Q: The target is a DUF2535 family protein from Bacillaceae.

Target sequence: MLTKTIEFKSKYGRKVKISEVPVLKKDSPLYLRVNLRLHQFITKVMNHNEPKTIFSFREHLKRTTKWSEYEEIYQSEELKNNA

Starting antibody Fv, numbered sequentially along each chain: VH: QVQLQQSDAELVKPGASVKISCKASGYTFTDNEYHWVKQKPEQGLEWIGYIDPYDGEIKYNEKFKGKATLTADKSSSTAYMQLNSLTSEDSAVYFCKMNPLGYWGQGTTLTVSS VL: DIVMTQSQKFMSTSLGNRVSVTCKASQNVNFLVAWFQQKPGQSPKTLIYSASSRYSGVPDRFTGSGSGTDFTLTINNVQSEDLAEYFCQQDAQYPFTFGGGTKLEIK

In silico complex, binder last:
Amino acid sequence: MLTKTIEFKSKYGRKVKISEVPVLKKDSPLYLRVNLRLHQFITKVMNHNEPKTIFSFREHLKRTTKWSEYEEIYQSEELKNNA
Amino acid sequence: QVQLQQSDAELVKPGASVKISCKASGYTFTDNEYHWVKQKPEQGLEWIGYIDPYDGEIKYNEKFKGKATLTADKSSSTAYMQLNSLTSEDSAVYFCKMNPLGYWGQGTTLTVSS
Amino acid sequence: DIVMTQSQKFMSTSLGNRVSVTCKASQNVNFLVAWFQQKPGQSPKTLIYSASSRYSGVPDRFTGSGSGTDFTLTINNVQSEDLAEYFCQQDAQYPFTFGGGTKLEIK
Repeated sequence: MLTKTIEFKSKYGRKVKISEVPVLKKDSPLYLRVNLRLHQFITKVMNHNEPKTIFSFREHLKRTTKWSEYEEIYQSEELKNNA
Repeated sequence: QVQLQQSDAELVKPGASVKISCKASGYTFTDNEYHWVKQKPEQGLEWIGYIDPYDGEIKYNEKFKGKATLTADKSSSTAYMQLNSLTSEDSAVYFCKMNPLGYWGQGTTLTVSS
Repeated sequence: DIVMTQSQKFMSTSLGNRVSVTCKASQNVNFLVAWFQQKPGQSPKTLIYSASSRYSGVPDRFTGSGSGTDFTLTINNVQSEDLAEYFCQQDAQYPFTFGGGTKLEIK
């Protein structure tokens, strides 16, 4: 599996999901950068006060990073090999 | 090298306004949020809010709504915080901080004195 | 507002010792806690994100642990350059809030 979905309850009590989270090994050169971006995104979803309950990490990165960085993350050999 | 360079220390009178700058370099400006933090020795650290220059999203700590105004200028890669209606309670060191990269500016000391 | 409590304002230790700085959240913040180091006269430096993950360039002797409400920053093999104040912060819920700080003295 190339990606995973994480679930948690927001501060407003809604069960929310973040989909398309990369599965990376700890020694991956992308590990720190992706996990920092994931942490930032989890905070935003935690505080989201609208009915939406499913959020794409892939779409978040596309919106907040340059196109080349987005493709580097989702086209890494680890993600390609797991697809 | 990723760097946040803040504007110089300010000495101002009560009732005035001040605008503190935070110039980012060494990384794409719009790829980070710019958070502002107030530090006083007795009150510790307080989060003021952030601006995301990518889409203009702003969040304020309710305590600082009306006191602080956050803006960003993409063309100069600079985040700004304006503090209005200054009193002695506003005397502090103010930091800008990148999120998610976690780099901090050097701080700007504000002294409000009659 | 979520209150972050660092119950010890001061700690003393000797070079080479292990010291633990604690931080307690008034509500569940999951793992959304960071730790900062501030040396005298300097701006803060980010050490730990997501409760236990080190930023690049942070020595291995700094480790973070905990989740939910109880968090710990552990400094193994304390060095003289570790003379600083240490703060926790939650960034799970707005407004983000900091602990009151713990000053580490080295004898």

All structures and binding effects here are computed rather than measured, and would need confirming by experiment.

How is predicted binding affected by VL L32F?

A: Negatively. In CDR-L1, Phe32 rests against His39 and Ile42 on a target helix, just as leucine does. However, VL Phe31 loses contact with Ile42, and VL Ser50 loses its backbone hydrogen bond to His39. The larger ring may crowd its neighbors. The starting design remains the current lead.

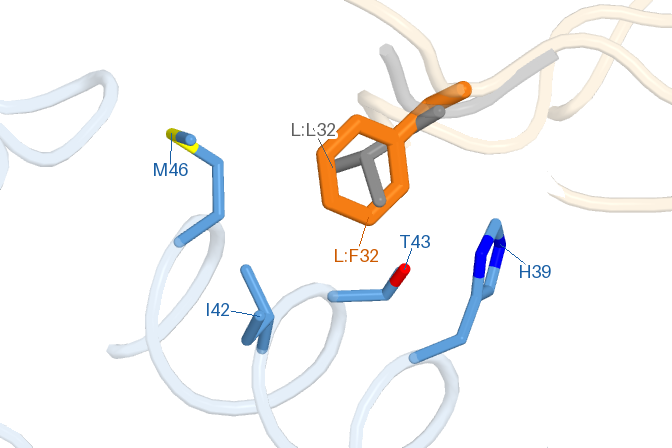
VL L32F beside target His39, Ile42, Thr43 and Met46, with the old side chain gray, the new one orange and target residues blue. The close-ups each come from a single predicted structure, whose polar contacts are dashed; the text counts only contacts that most of the models share.

Q: What do VL D91T and VL Q93D do to the modelled strength of the complex?

A: They weaken it and are dropped. In CDR-L3, Asp93 adds a salt bridge to target Lys11, while Thr91 keeps aspartate's hydrogen bonds to target His39 and Thr43 but no longer packs against His39. Backbone hydrogen bonds from VL Ser50 to His39 and VL Tyr94 to target Asn47 disappear. The new charge pair apparently cannot cover these losses.

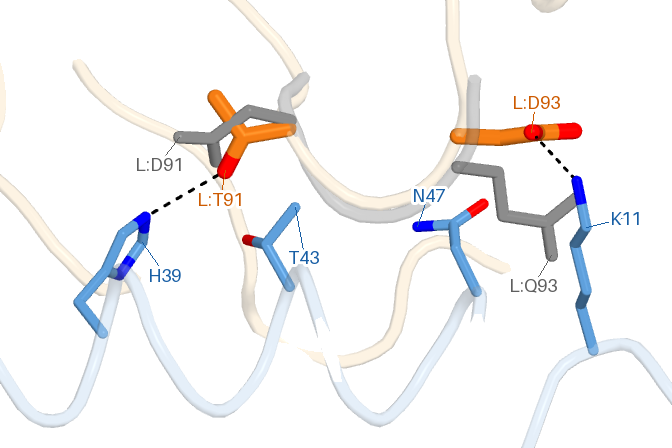
VL D91T and Q93D with target Lys11, His39, Thr43 and Asn47.

Q: Choose one label for the predicted effect of VH D31Y with VL R54Y: beneficial, detrimental, or neutral.

A: Beneficial, and this variant becomes the current lead. In CDR-H1, Tyr31 keeps the backbone hydrogen bond to target Arg37, removes a negative charge near target Glu69, and lies against target Thr64, Thr65 and Lys66. In CDR-L2, residue 54 only grazes target Leu32 before and after. The added packing is a plausible cause, though neither mutation is tested alone.

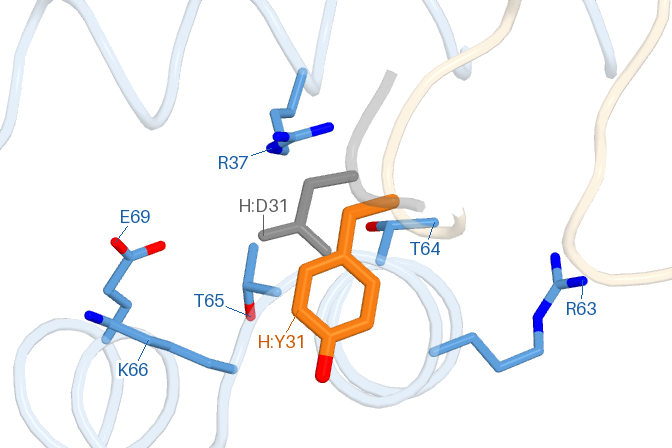
VH D31Y with target Arg37, Thr64, Thr65, Lys66 and Glu69.

Q: How do VH Y31S and VL L32P affect predicted binding?

A: Negatively, so neither stays. VH Ser31 gives up tyrosine's packing and its bond to target Arg37 for a hydrogen bond to the target Thr64 backbone. VL Pro32 loses target Ile42 and scarcely reaches His39. VL Phe31 moves against His39, but VL Tyr49 and Ser50 lose contacts. Both replacements may be too small.

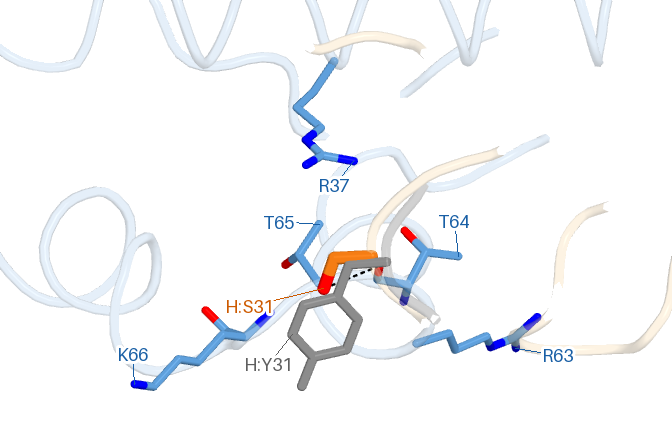
VH Y31S with target Arg37, Thr64, Thr65 and Lys66.

Q: What do VH Y31E and VL Y55F do to the computed strength of the complex?

A: They strengthen it, and both enter the current lead. VH Glu31 keeps the backbone bond to target Arg37 and the contact with Thr65, adding a salt bridge to Arg37 and a hydrogen bond to the Lys66 backbone. Its extra length may allow a pairing that the original aspartate misses. In CDR-L2, Phe55 sits against target Leu36 as tyrosine does, a nonpolar contact needing no hydroxyl. Either mutation could contribute.

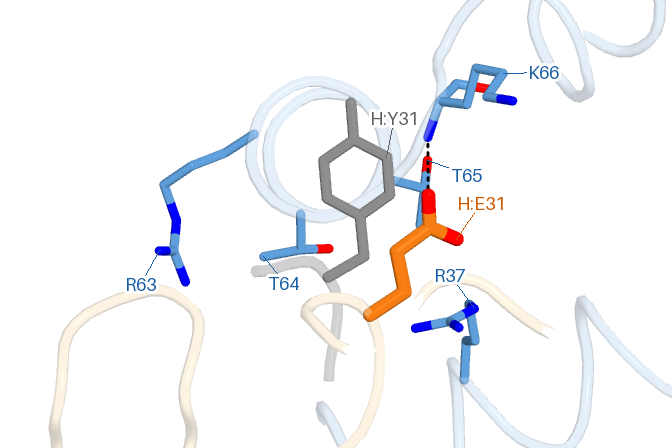
VH Y31E with target Arg37, Thr64, Thr65 and Lys66.

Q: Is VH P100G predicted to be beneficial, detrimental, or neutral?

A: Detrimental, so proline stays. This CDR-H3 residue nestles against target Leu36, Arg37 and Gln40, whereas glycine merely brushes His39. The binder shifts: VH Glu31 trades its Arg37 salt bridge and Lys66 bond for target Arg33 and Tyr70, and VL Leu32 leaves His39. Proline's rigid ring probably both fills space and steadies the loop.

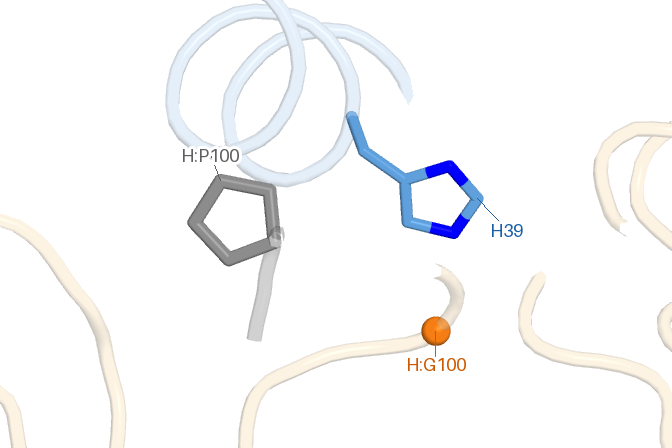
VH P100G near target His39, with the old binder laid onto the new pose.

Q: How is predicted binding affected by VL V33I with VL S50E?

A: Very negatively, and both are discarded. CDR-L1 residue 33 goes from slight contact with target His39 to no steady contact. In CDR-L2, Glu50 hydrogen-bonds and packs with His39 but lacks serine's backbone bond. VH Tyr54 gains target Thr64, while VL Phe55 loses target Leu36. Added bulk may unsettle the fit, though the contacts hardly explain so large a drop.

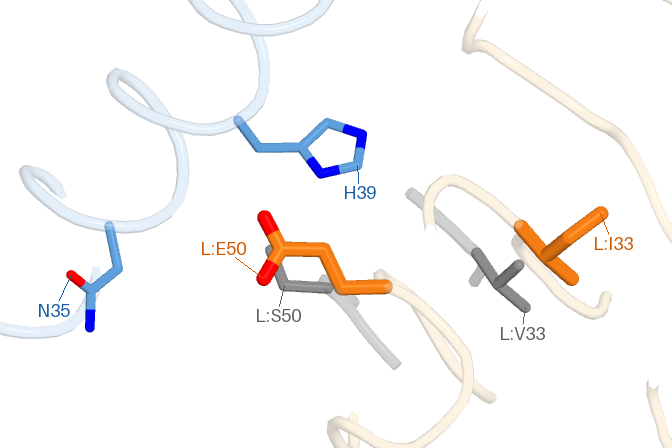
VL S50E and V33I with target Asn35 and His39.

Q: What does VH Y27L do to the modelled strength of the complex?

A: Nothing notable, so the current lead keeps tyrosine. In CDR-H1, Tyr27 lies against target Arg33 and hydrogen-bonds to Arg37, while leucine makes no steady contact. Those interactions seem to contribute little overall.

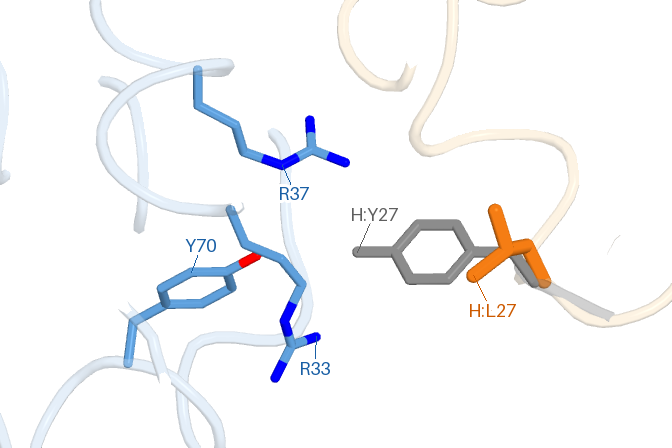
VH Y27L with target Arg33, Arg37 and Tyr70.

Q: Which predicted label fits VH N32E with VH P100L: beneficial, detrimental, or neutral?

A: Detrimental, and neither is kept. CDR-H1 Asn32 lightly touches target Arg37, and glutamate finds no steady partner despite that nearby positive charge. Leu100 covers target Leu36, Arg37 and Gln40 as proline does. VL Tyr94 gains target Thr43, but VL Ser50 loses its backbone bond to His39. Lost loop rigidity or the unpaired charge could be responsible.

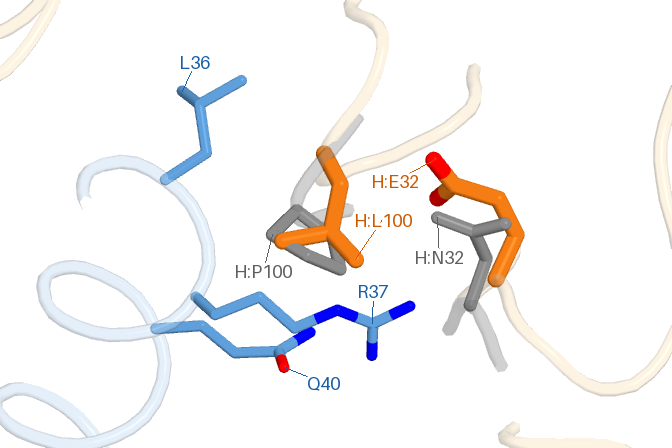
VH P100L and N32E with target Leu36, Arg37 and Gln40.

Q: How do VL L32V and VL D91P affect computed binding?

A: Very negatively, so both are dropped. The shorter Val32 leaves target His39 and only skims Ile42 and Thr43. Pro91 retains the backbone bond to Thr43 but loses aspartate's hydrogen bond and packing with His39. VL Ser50 also loses its backbone bond there. Stripping partners from this histidine probably outweighs a new contact between VL Tyr94 and Thr43.

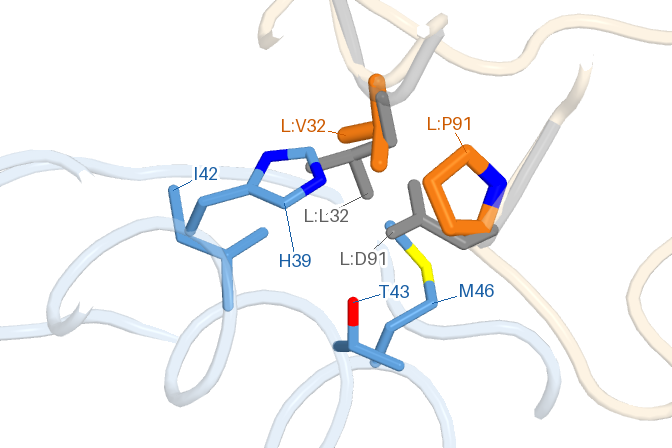
VL L32V and D91P with target His39, Ile42, Thr43 and Met46.

Q: What does VH Y54I do to the predicted strength of the complex?

A: It strengthens it, and joins the current lead. In CDR-H2, tyrosine lies against target Arg63 and hydrogen-bonds to its backbone. Isoleucine gives up both and settles against target Thr64. A compact, branched nonpolar side chain seems to suit this helix end better, even at the price of a hydrogen bond.

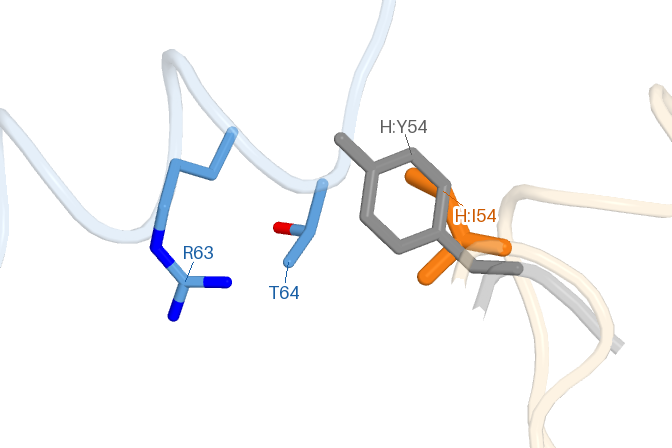
VH Y54I with target Arg63 and Thr64.

Q: Are VL S50E and VL D91F expected to be beneficial, detrimental, or neutral?

A: Strongly detrimental, and neither stays. Both positions lose their hydrogen bonds to target His39, leaving only glancing contacts. Residue 91 also loses its bond to target Thr43, and VL Leu32 slips off His39. VH Asp52 gains a salt bridge to target Lys44, but VH Tyr50 and Tyr27 lose hydrogen bonds. Larger side chains appear to fit poorly around the histidine.

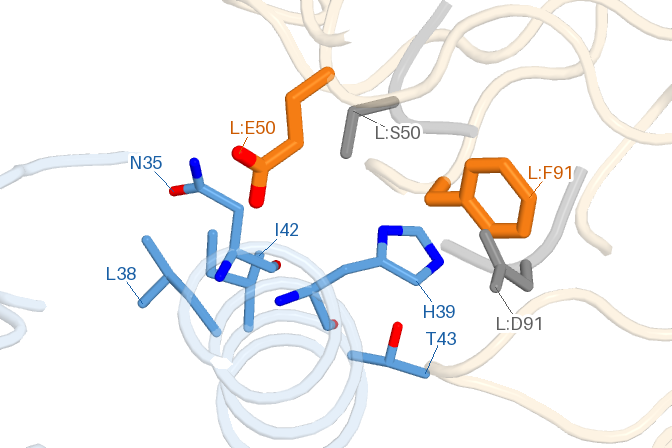
VL S50E and D91F with target Asn35, His39, Ile42 and Thr43.

Q: How is predicted binding affected by VL L32N?

A: Very negatively, so leucine stays. Asparagine still meets target His39 but loses Ile42, as does VL Phe31. VL Tyr49 picks up His39, and target Lys44 switches from VH Tyr50 to VH Asp52. A polar amide is probably a poor cover for the nonpolar Ile42.

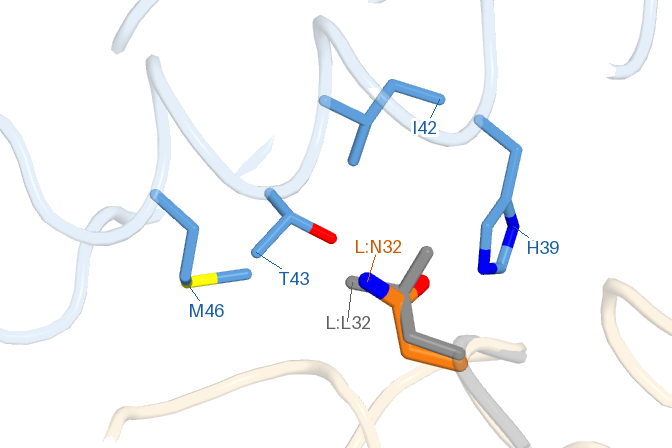
VL L32N with target His39, Ile42, Thr43 and Met46.

Q: What do VL L32V and VL S50N do to the modelled strength of the complex?

A: They weaken it greatly and are discarded. Asn50 preserves serine's hydrogen bond to target His39 and adds packing, but Val32 hardly reaches His39, Ile42 or Thr43. VL Asp91 stops packing against His39, and VH Tyr27 loses its bond to target Arg33. Valine again looks too short, although its effect is not isolated.

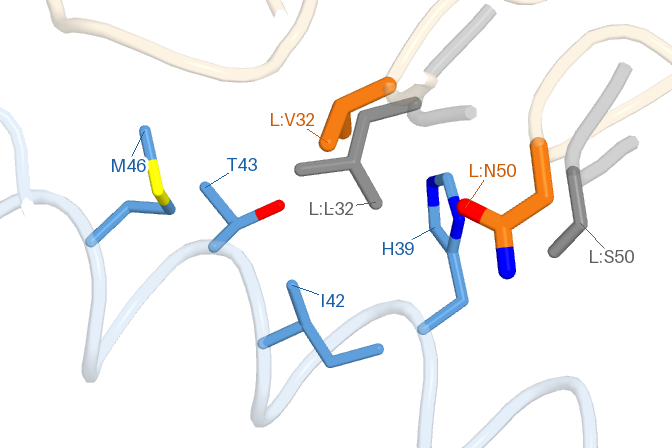
VL L32V and S50N with target His39, Ile42, Thr43 and Met46.

Q: Choose a predicted label for VH N99Q with VL L32H: beneficial, detrimental, or neutral.

A: Strongly detrimental, so the current lead stands. In CDR-H3, Gln99 turns a faint contact with target Gln40 into a backbone hydrogen bond. VL His32 keeps leucine's packing partners and adds hydrogen bonds to target His39 and Thr43. VL Tyr94 and VH Asp52 also gain contacts, while VL Phe31 loses target Ile42 and VH Tyr27 and Tyr50 lose hydrogen bonds. Burying a polar ring may be costly, but the contacts alone do not explain the large decline.

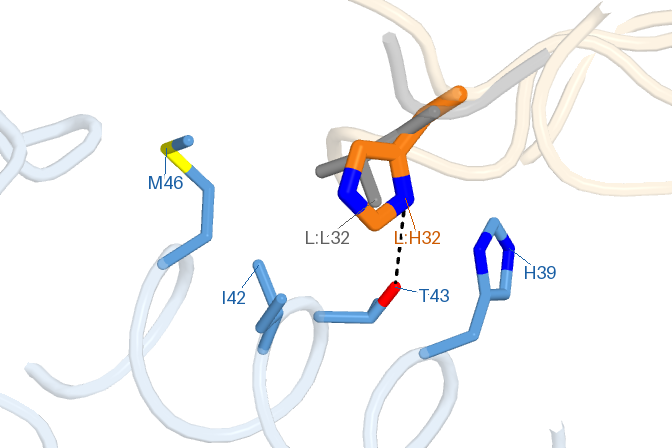
VL L32H with target His39, Ile42, Thr43 and Met46.

Q: Which design comes out best overall?

A: The one carrying VH D31E, VH Y54I, VL R54Y and VL Y55F. It has a confidently modelled interface and is predicted to bind far better than the start.

Its sequence: VH: QVQLQQSDAELVKPGASVKISCKASGYTFTENEYHWVKQKPEQGLEWIGYIDPIDGEIKYNEKFKGKATLTADKSSSTAYMQLNSLTSEDSAVYFCKMNPLGYWGQGTTLTVSS VL: DIVMTQSQKFMSTSLGNRVSVTCKASQNVNFLVAWFQQKPGQSPKTLIYSASSYFSGVPDRFTGSGSGTDFTLTINNVQSEDLAEYFCQQDAQYPFTFGGGTKLEIK

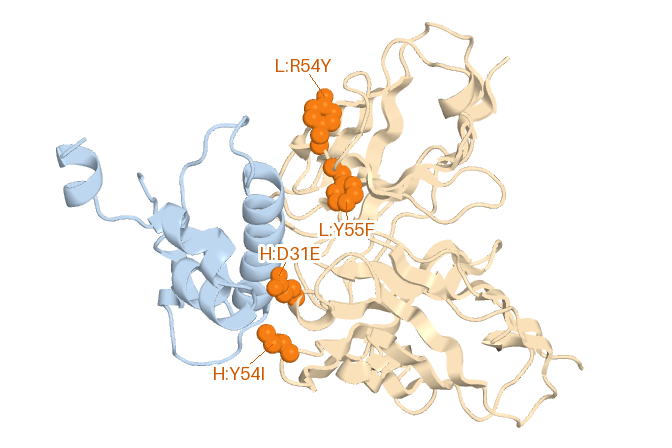
The whole final complex, with the target pale blue, the binder pale orange and side chains that differ from the start as orange spheres.

Q: What does this target want from a binder?

A: The predictions favor a close fit along the target helix from Leu32 to Asn47, especially around His39 and Ile42. They favor leucine at VL 32, beside VL Phe31, and small hydrogen-bonding partners for His39 at VL Ser50 and Asp91. Target Leu36 is covered by aromatic VL Tyr49 and Phe55 and by rigid VH Pro100.

The favored design also meets target Arg37 with VH Glu31, target Lys44 with acidic VH Glu33 and Glu57, and target Thr64 with nonpolar VH Ile54. VH Tyr27 appears less important.

The predictions argue against bulkier, shorter or polar replacements for VL Leu32, and against glycine at VH 100. Every variant altering VL Ser50 or Asp91 also fares worse, though always alongside another mutation. Extra hydrogen bonds or salt bridges do not appear to compensate for disturbing the fit around target His39 and Ile42.